# A nanobody against a plasmid maintenance killer protein

The surface this nanobody covers is built around a helix near the target's N-terminus, flanked by loops and a short strand from the other end of the chain. The target is the plasmid maintenance system killer protein of Alphaproteobacteria.

Target sequence: MREFQSFDRQGWKRLEILDAAMSLADLAGLPSNRLEALKGDRAGQYSVRINQQWRICFEWAASARGPSHVEIVDYH

Starting nanobody: QVQLVESGGGLVQAGGSLRLSCAASGYTFDIPKTGWFRQAPGKEREGVAAMFNRIGFALYADSVKGRFTISRDKGKNTVYLQMDSLKPEDTATYYCAAASRLTAGDYFDQWGQGTQVTVSS

Numbering runs sequentially along each chain, not by an antibody scheme. All structures and effects here come from comparing computed models, and none is measured.

At the start, the binder's CDR2 lies across target W12, L15, E16 and D19 on the helix and reaches V70 to I72. CDR1 and CDR3 meet the same helix. Each variant is compared with the working design, the best so far.

## 1. F52→V and G105→Q

What is modeled here is F52→V with G105→Q, and the pair appears to impair binding. In CDR2, F52 rests on target W12, L15, E16 and D19, while in CDR3 the G105 backbone hydrogen-bonds to target E16. The variant has no reliable placement. Valine may be too small to cover the helix, but neither swap is isolated.

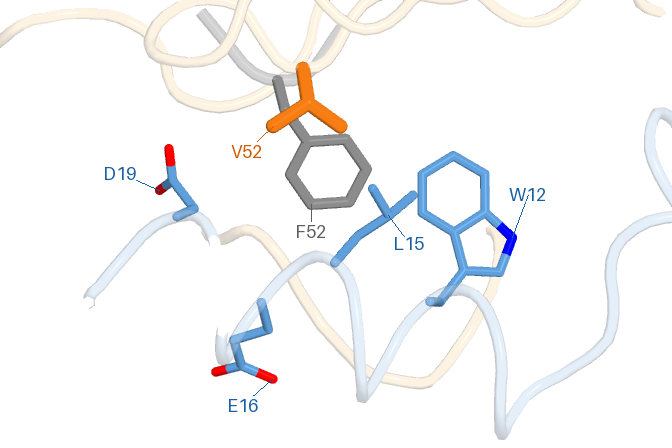
F52→V beside target W12, L15, E16 and D19, with the old side chain gray, the new one orange and target residues blue. The close-ups each come from a single predicted structure, whose polar contacts are dashed; only those that persist from model to model count as bonds in the text.

## 2. T103→A and G105→N

T103→A with G105→N is predicted to make no difference to binding. In CDR3, T103 only grazes target E16, so alanine has little to lose. N105 gives up the backbone hydrogen bond and just brushes target K13 and E16, suggesting that this bond is dispensable for now.

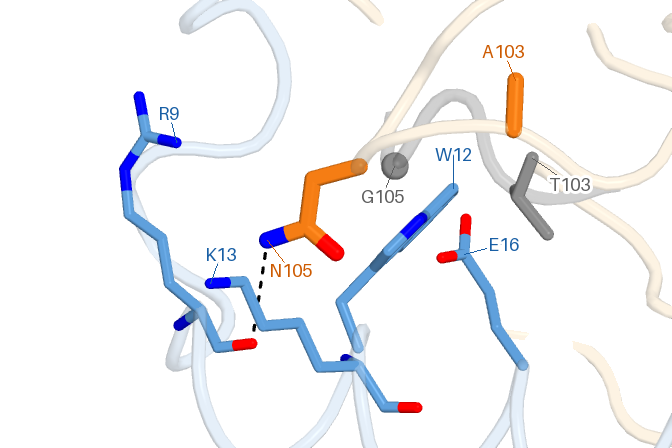
G105→N and T103→A near target R9, W12, K13 and E16.

## 3. L102→T and G105→L

Relative to the working design, L102→T with G105→L is expected to bind about the same. Threonine loses the packing of CDR3's L102 against target E16, D19 and A20, and L105 only skims target W12 and E16. Binder A50 also leaves target F4. These contacts seem to carry little weight.

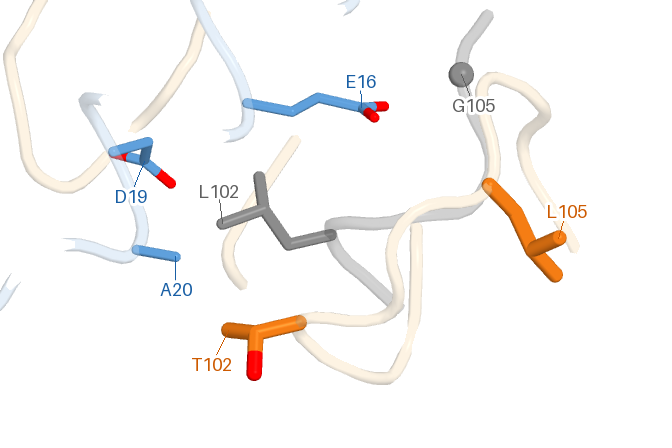
L102→T and G105→L near target E16, D19 and A20.

## 4. R54→N and D106→F

The R54→N, D106→F variant is set against the working design, and its predicted binding is inferior. In CDR2, R54 hydrogen-bonds to the backbone of target D19, A21 and R65. In CDR3, D106 lies against target E3 and W12. The variant finds no convincing position. Asparagine is plausibly too short for arginine's bonds, though phenylalanine may share the blame.

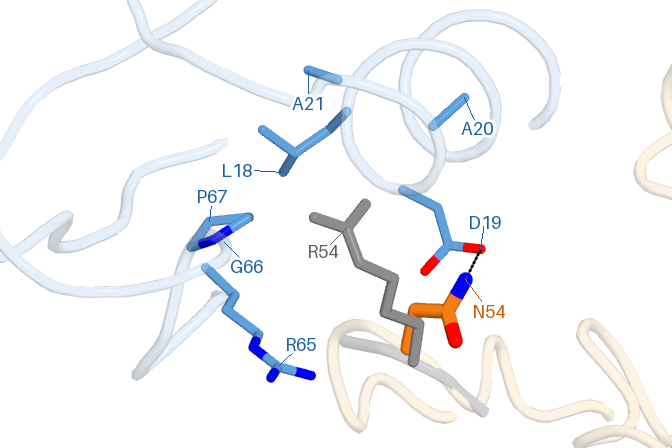
R54→N with target residues including D19, A21 and R65.

## 5. F57→V and L102→D

As modeled, F57→V with L102→D appears to leave binding unaffected. At 57, in CDR2, valine keeps target L15 and V70 but no longer reaches E71 or I72, and binder I55 slips off V70. D102 makes no lasting contact with the acidic helix. A smaller hydrophobic residue seems sufficient at 57 here.

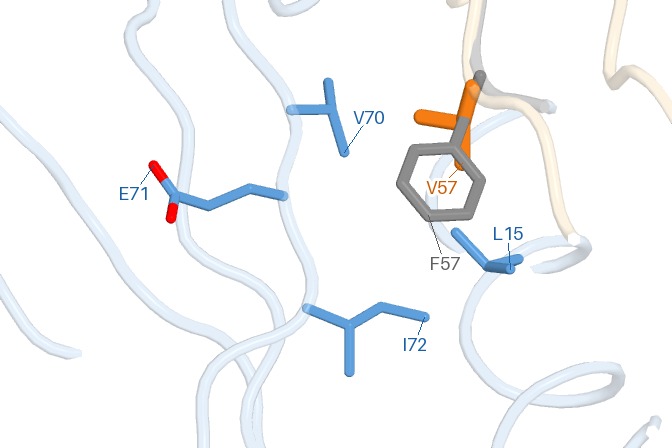
F57→V beside target L15, V70, E71 and I72.

## 6. A50→V and D106→L

A50→V with D106→L leaves predicted binding essentially unchanged. In CDR2, valine touches target F4 and W12, just as alanine does. L106 removes a negative charge beside target E3 but touches only W12, and binder L102 loses target A20. Removing that likely repulsion brings no evident gain in this pairing.

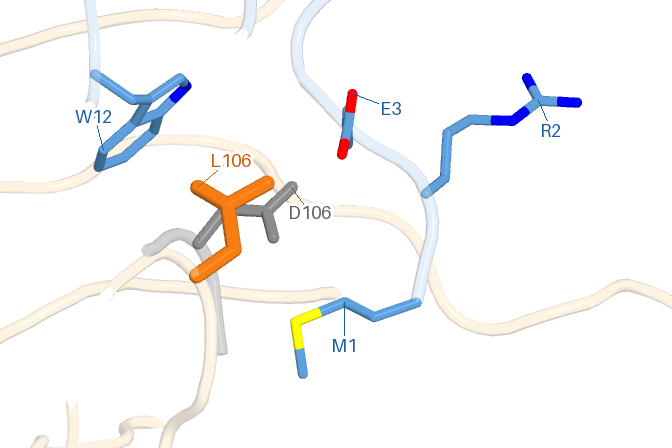
D106→L near target M1, R2, E3 and W12.

## 7. G105→P and D106→G

Against the working design, G105→P with D106→G is expected to bind about equally. Proline trades the hydrogen bond to target E16 for packing on W12, while G106 hardly meets the target. Binder L102 again loses target A20. The aspartate apparently contributes little overall.

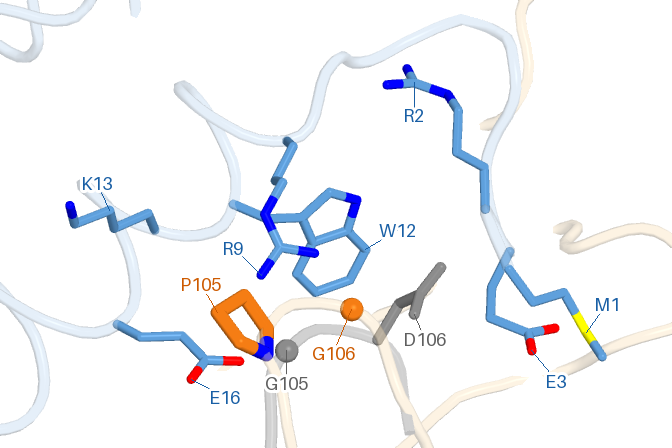
D106→G and G105→P with target residues including E3, W12 and E16.

## 8. F57→Y and L102→T

The F57→Y, L102→T variant is indistinguishable from the working design in predicted binding. Tyrosine keeps target L15, V70 and I72, loses E71 and gains no hydrogen bond from its hydroxyl. T102 sits only loosely against the helix, another sign that leucine is optional there.

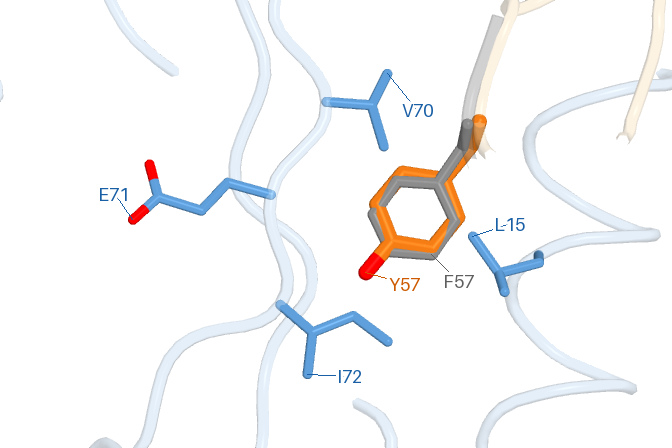
F57→Y beside target L15, V70, E71 and I72.

## 9. L102→I and T103→G

Here the swaps are L102→I and T103→G, and modeled binding appears unaffected. Of leucine's target partners, isoleucine retains only A20, while the G103 backbone gains a hydrogen bond to target E16. The changes may offset each other, or both may be minor. The starting sequence remains the working design.

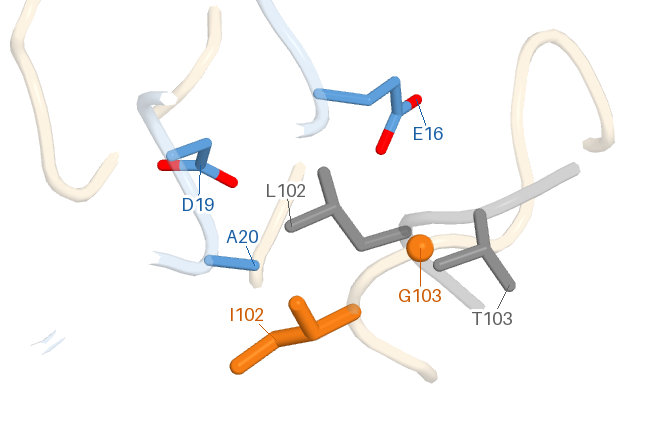
L102→I and T103→G near target E16, D19 and A20.

## 10. K33→R and D106→R

K33→R with D106→R is predicted to improve binding. In CDR1, R33 preserves lysine's salt bridge with target E16 and adds packing on W12 and E16. R106 puts a positive charge where aspartate faced target E3, lies against E3, R9 and W12, and hydrogen-bonds to the backbone of F4 and F7. Binder R54 adds a backbone bond to target D19.

Arginine's long stem and several hydrogen-bond donors plausibly suit this mix of aromatic surface, acids and exposed backbone. The credit cannot be divided, and both swaps enter the working design.

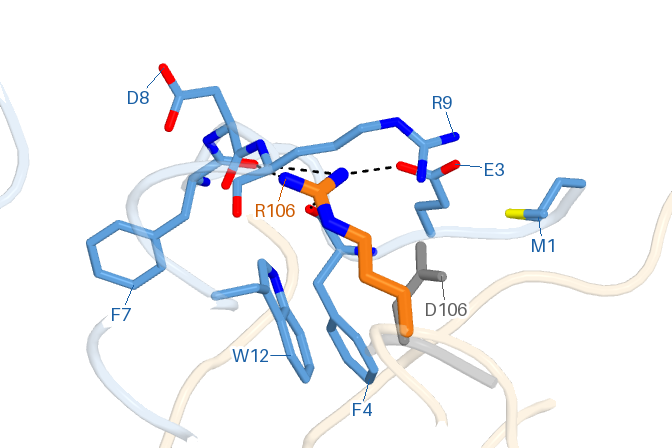
D106→R with target residues including E3, F4, F7, R9 and W12.

## 11. R33→A and L59→K

Relative to the working design, R33→A with L59→K is expected to bind far worse, and the model cannot place it with confidence. Alanine removes the side chain that pairs with target E16 and leans on W12. Lysine brings a charge to where CDR2's L59 meets the rings of target F7 and W12. Either could account for the loss.

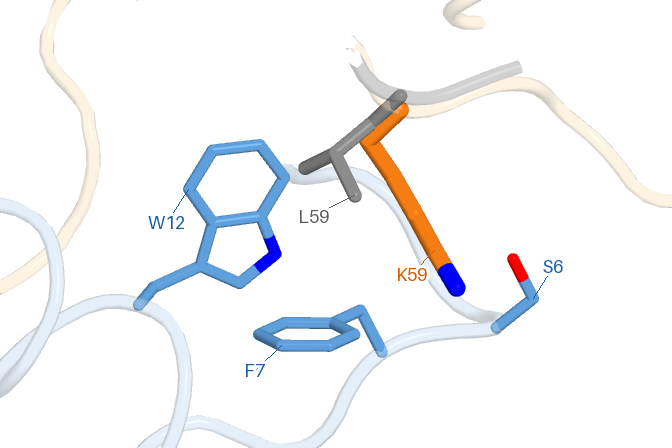
L59→K beside target S6, F7 and W12.

## 12. F57→V and R106→W

The F57→V, R106→W variant is predicted to be far inferior in binding. V57 again keeps only target L15 and V70. W106 touches just target F4, giving up arginine's packing on E3, R9 and W12 and its hydrogen bonds to the backbone. Since V57 is tolerated in variant 5, losing the arginine is the likelier cause, although the background differs.

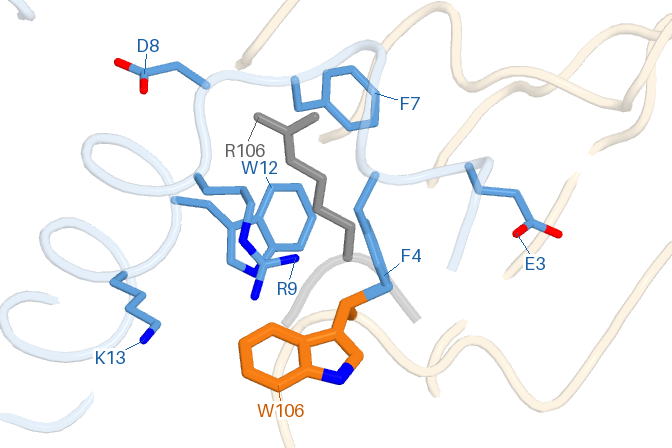
R106→W with target residues including E3, F4, F7, R9 and W12.

## 13. F52→Y and L102→K

What is modeled next is F52→Y with L102→K, which appears to weaken binding. Tyrosine keeps all of phenylalanine's partners, and position 102 is marginal before and after. Elsewhere, binder R54 and I55 lose backbone hydrogen bonds to target D19, and R33 stops packing on E16. New contacts with target M1 and F4 do not compensate. The hydroxyl may nudge CDR2 out of place, but lysine's role is unresolved.

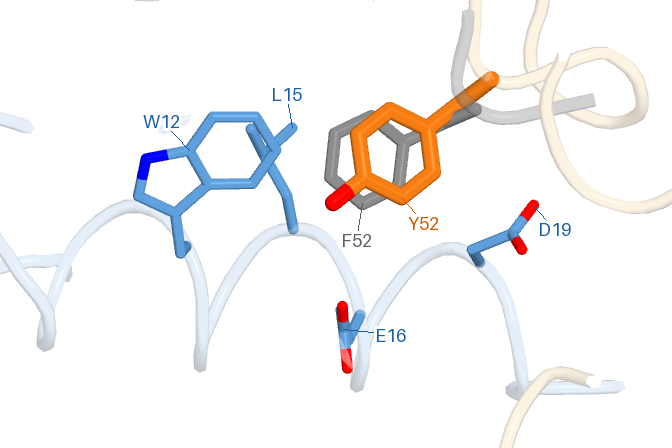
F52→Y beside target W12, L15, E16 and D19.

## 14. I55→L and S100→T

I55→L with S100→T is expected to strengthen binding. In CDR2, leucine occupies the same largely hydrophobic patch of target L18, D19, P67 and V70, while position 100 in CDR3 stays clear of the target. Positions 54 and 55 each lose a backbone bond to target D19, but binder R33 gains a salt bridge with it and R106 now packs on target F4. The benefit may therefore come from a subtle reseating. Both swaps are carried forward.

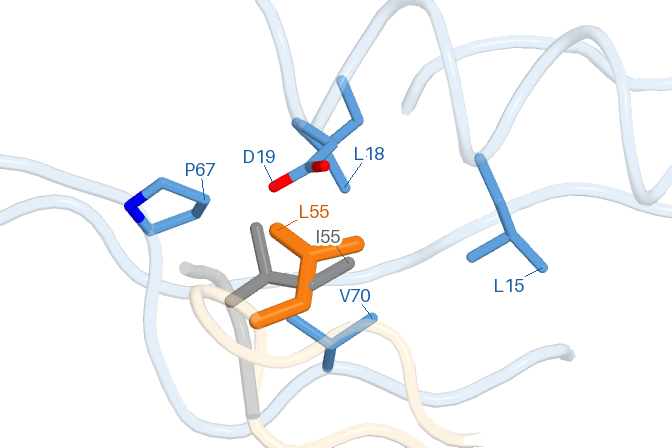
I55→L beside target L15, L18, D19, P67 and V70.

## 15. R101→T and T103→S

Compared with the working design, R101→T with T103→S is predicted to bind better. Neither new CDR3 residue holds a contact, and of the old pair only T103 brushes the target, at E16. Elsewhere, binder F108 gains a backbone-to-backbone hydrogen bond with target R2, and L59 gains target F4. Binder R33, L59 and L102 lose packing on target E16, L15 and A20, respectively. An indirect effect on loop shape is plausible, and both swaps are kept.

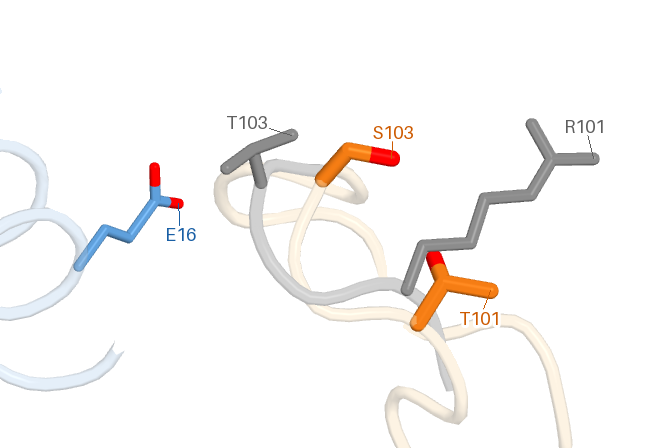
T103→S and R101→T with target E16.

## 16. F57→I and G105→I

The F57→I, G105→I variant is set against the working design, and its computed binding is far inferior. I57 retains target L15, V70 and I72, losing only E71. By now the G105 backbone hydrogen-bonds to target W12 and E16, whereas I105 merely grazes E16. Binder F37, G47 and R106 also lose contacts with target E3, S6 and F4, respectively, though L59 regains L15.

Substitutions at both positions are tolerated earlier, so CDR3 may now be seated too closely for a branched residue at 105. That swap is not isolated, however.

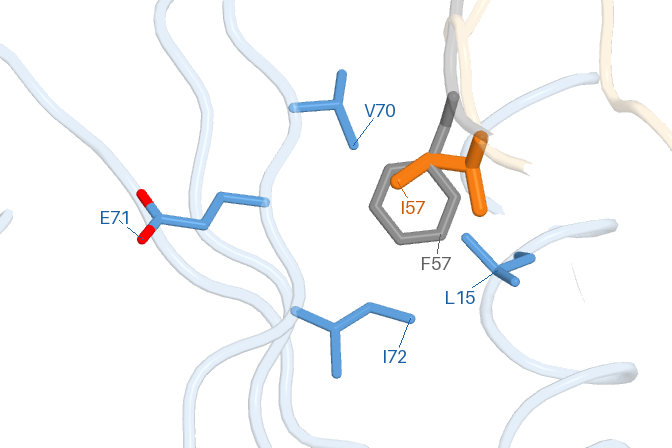
F57→I beside target L15, V70, E71 and I72.

## What this target wants from a binder

The best design is variant 15, carrying K33→R, I55→L, S100→T, R101→T, T103→S and D106→R. It is predicted to bind far better than the start, with a confidently modeled interface.

Final nanobody: QVQLVESGGGLVQAGGSLRLSCAASGYTFDIPRTGWFRQAPGKEREGVAAMFNRLGFALYADSVKGRFTISRDKGKNTVYLQMDSLKPEDTATYYCAAATTLSAGRYFDQWGQGTQVTVSS

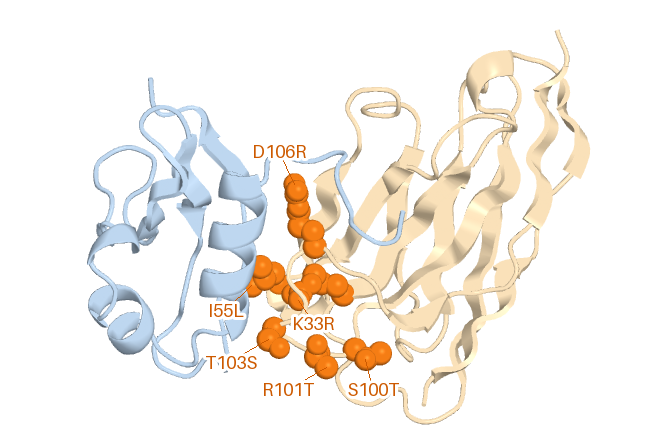
The final complex, with the target pale blue, the binder pale orange and side chains that differ from the start as orange spheres.

The predictions favor a hydrophobic cover over target F4, F7, W12 and L15, supplied by binder A50, F52, L59 and F108, and extended toward target V70 by L55 and F57. Around it they favor arginines. R33 packs on target W12 and pairs with D19, and R54 bonds to the backbone of target D19, A21 and R65. R106 pairs with target E3 and bonds to the backbone of F4 and F7, despite the nearby positive charge of target R9.

The models also favor keeping glycine at binder position 105, with CDR3 running alongside the target's N-terminus. Positions 102 and 103 look permissive, and 57 accepts valine or tyrosine in the starting background. The swaps to avoid are those that shorten the arginines, put an aromatic at 106, replace F52, add a charge at 59 or place isoleucine at 105. Each of these warnings rests on paired swaps, so it applies less certainly to any one swap alone.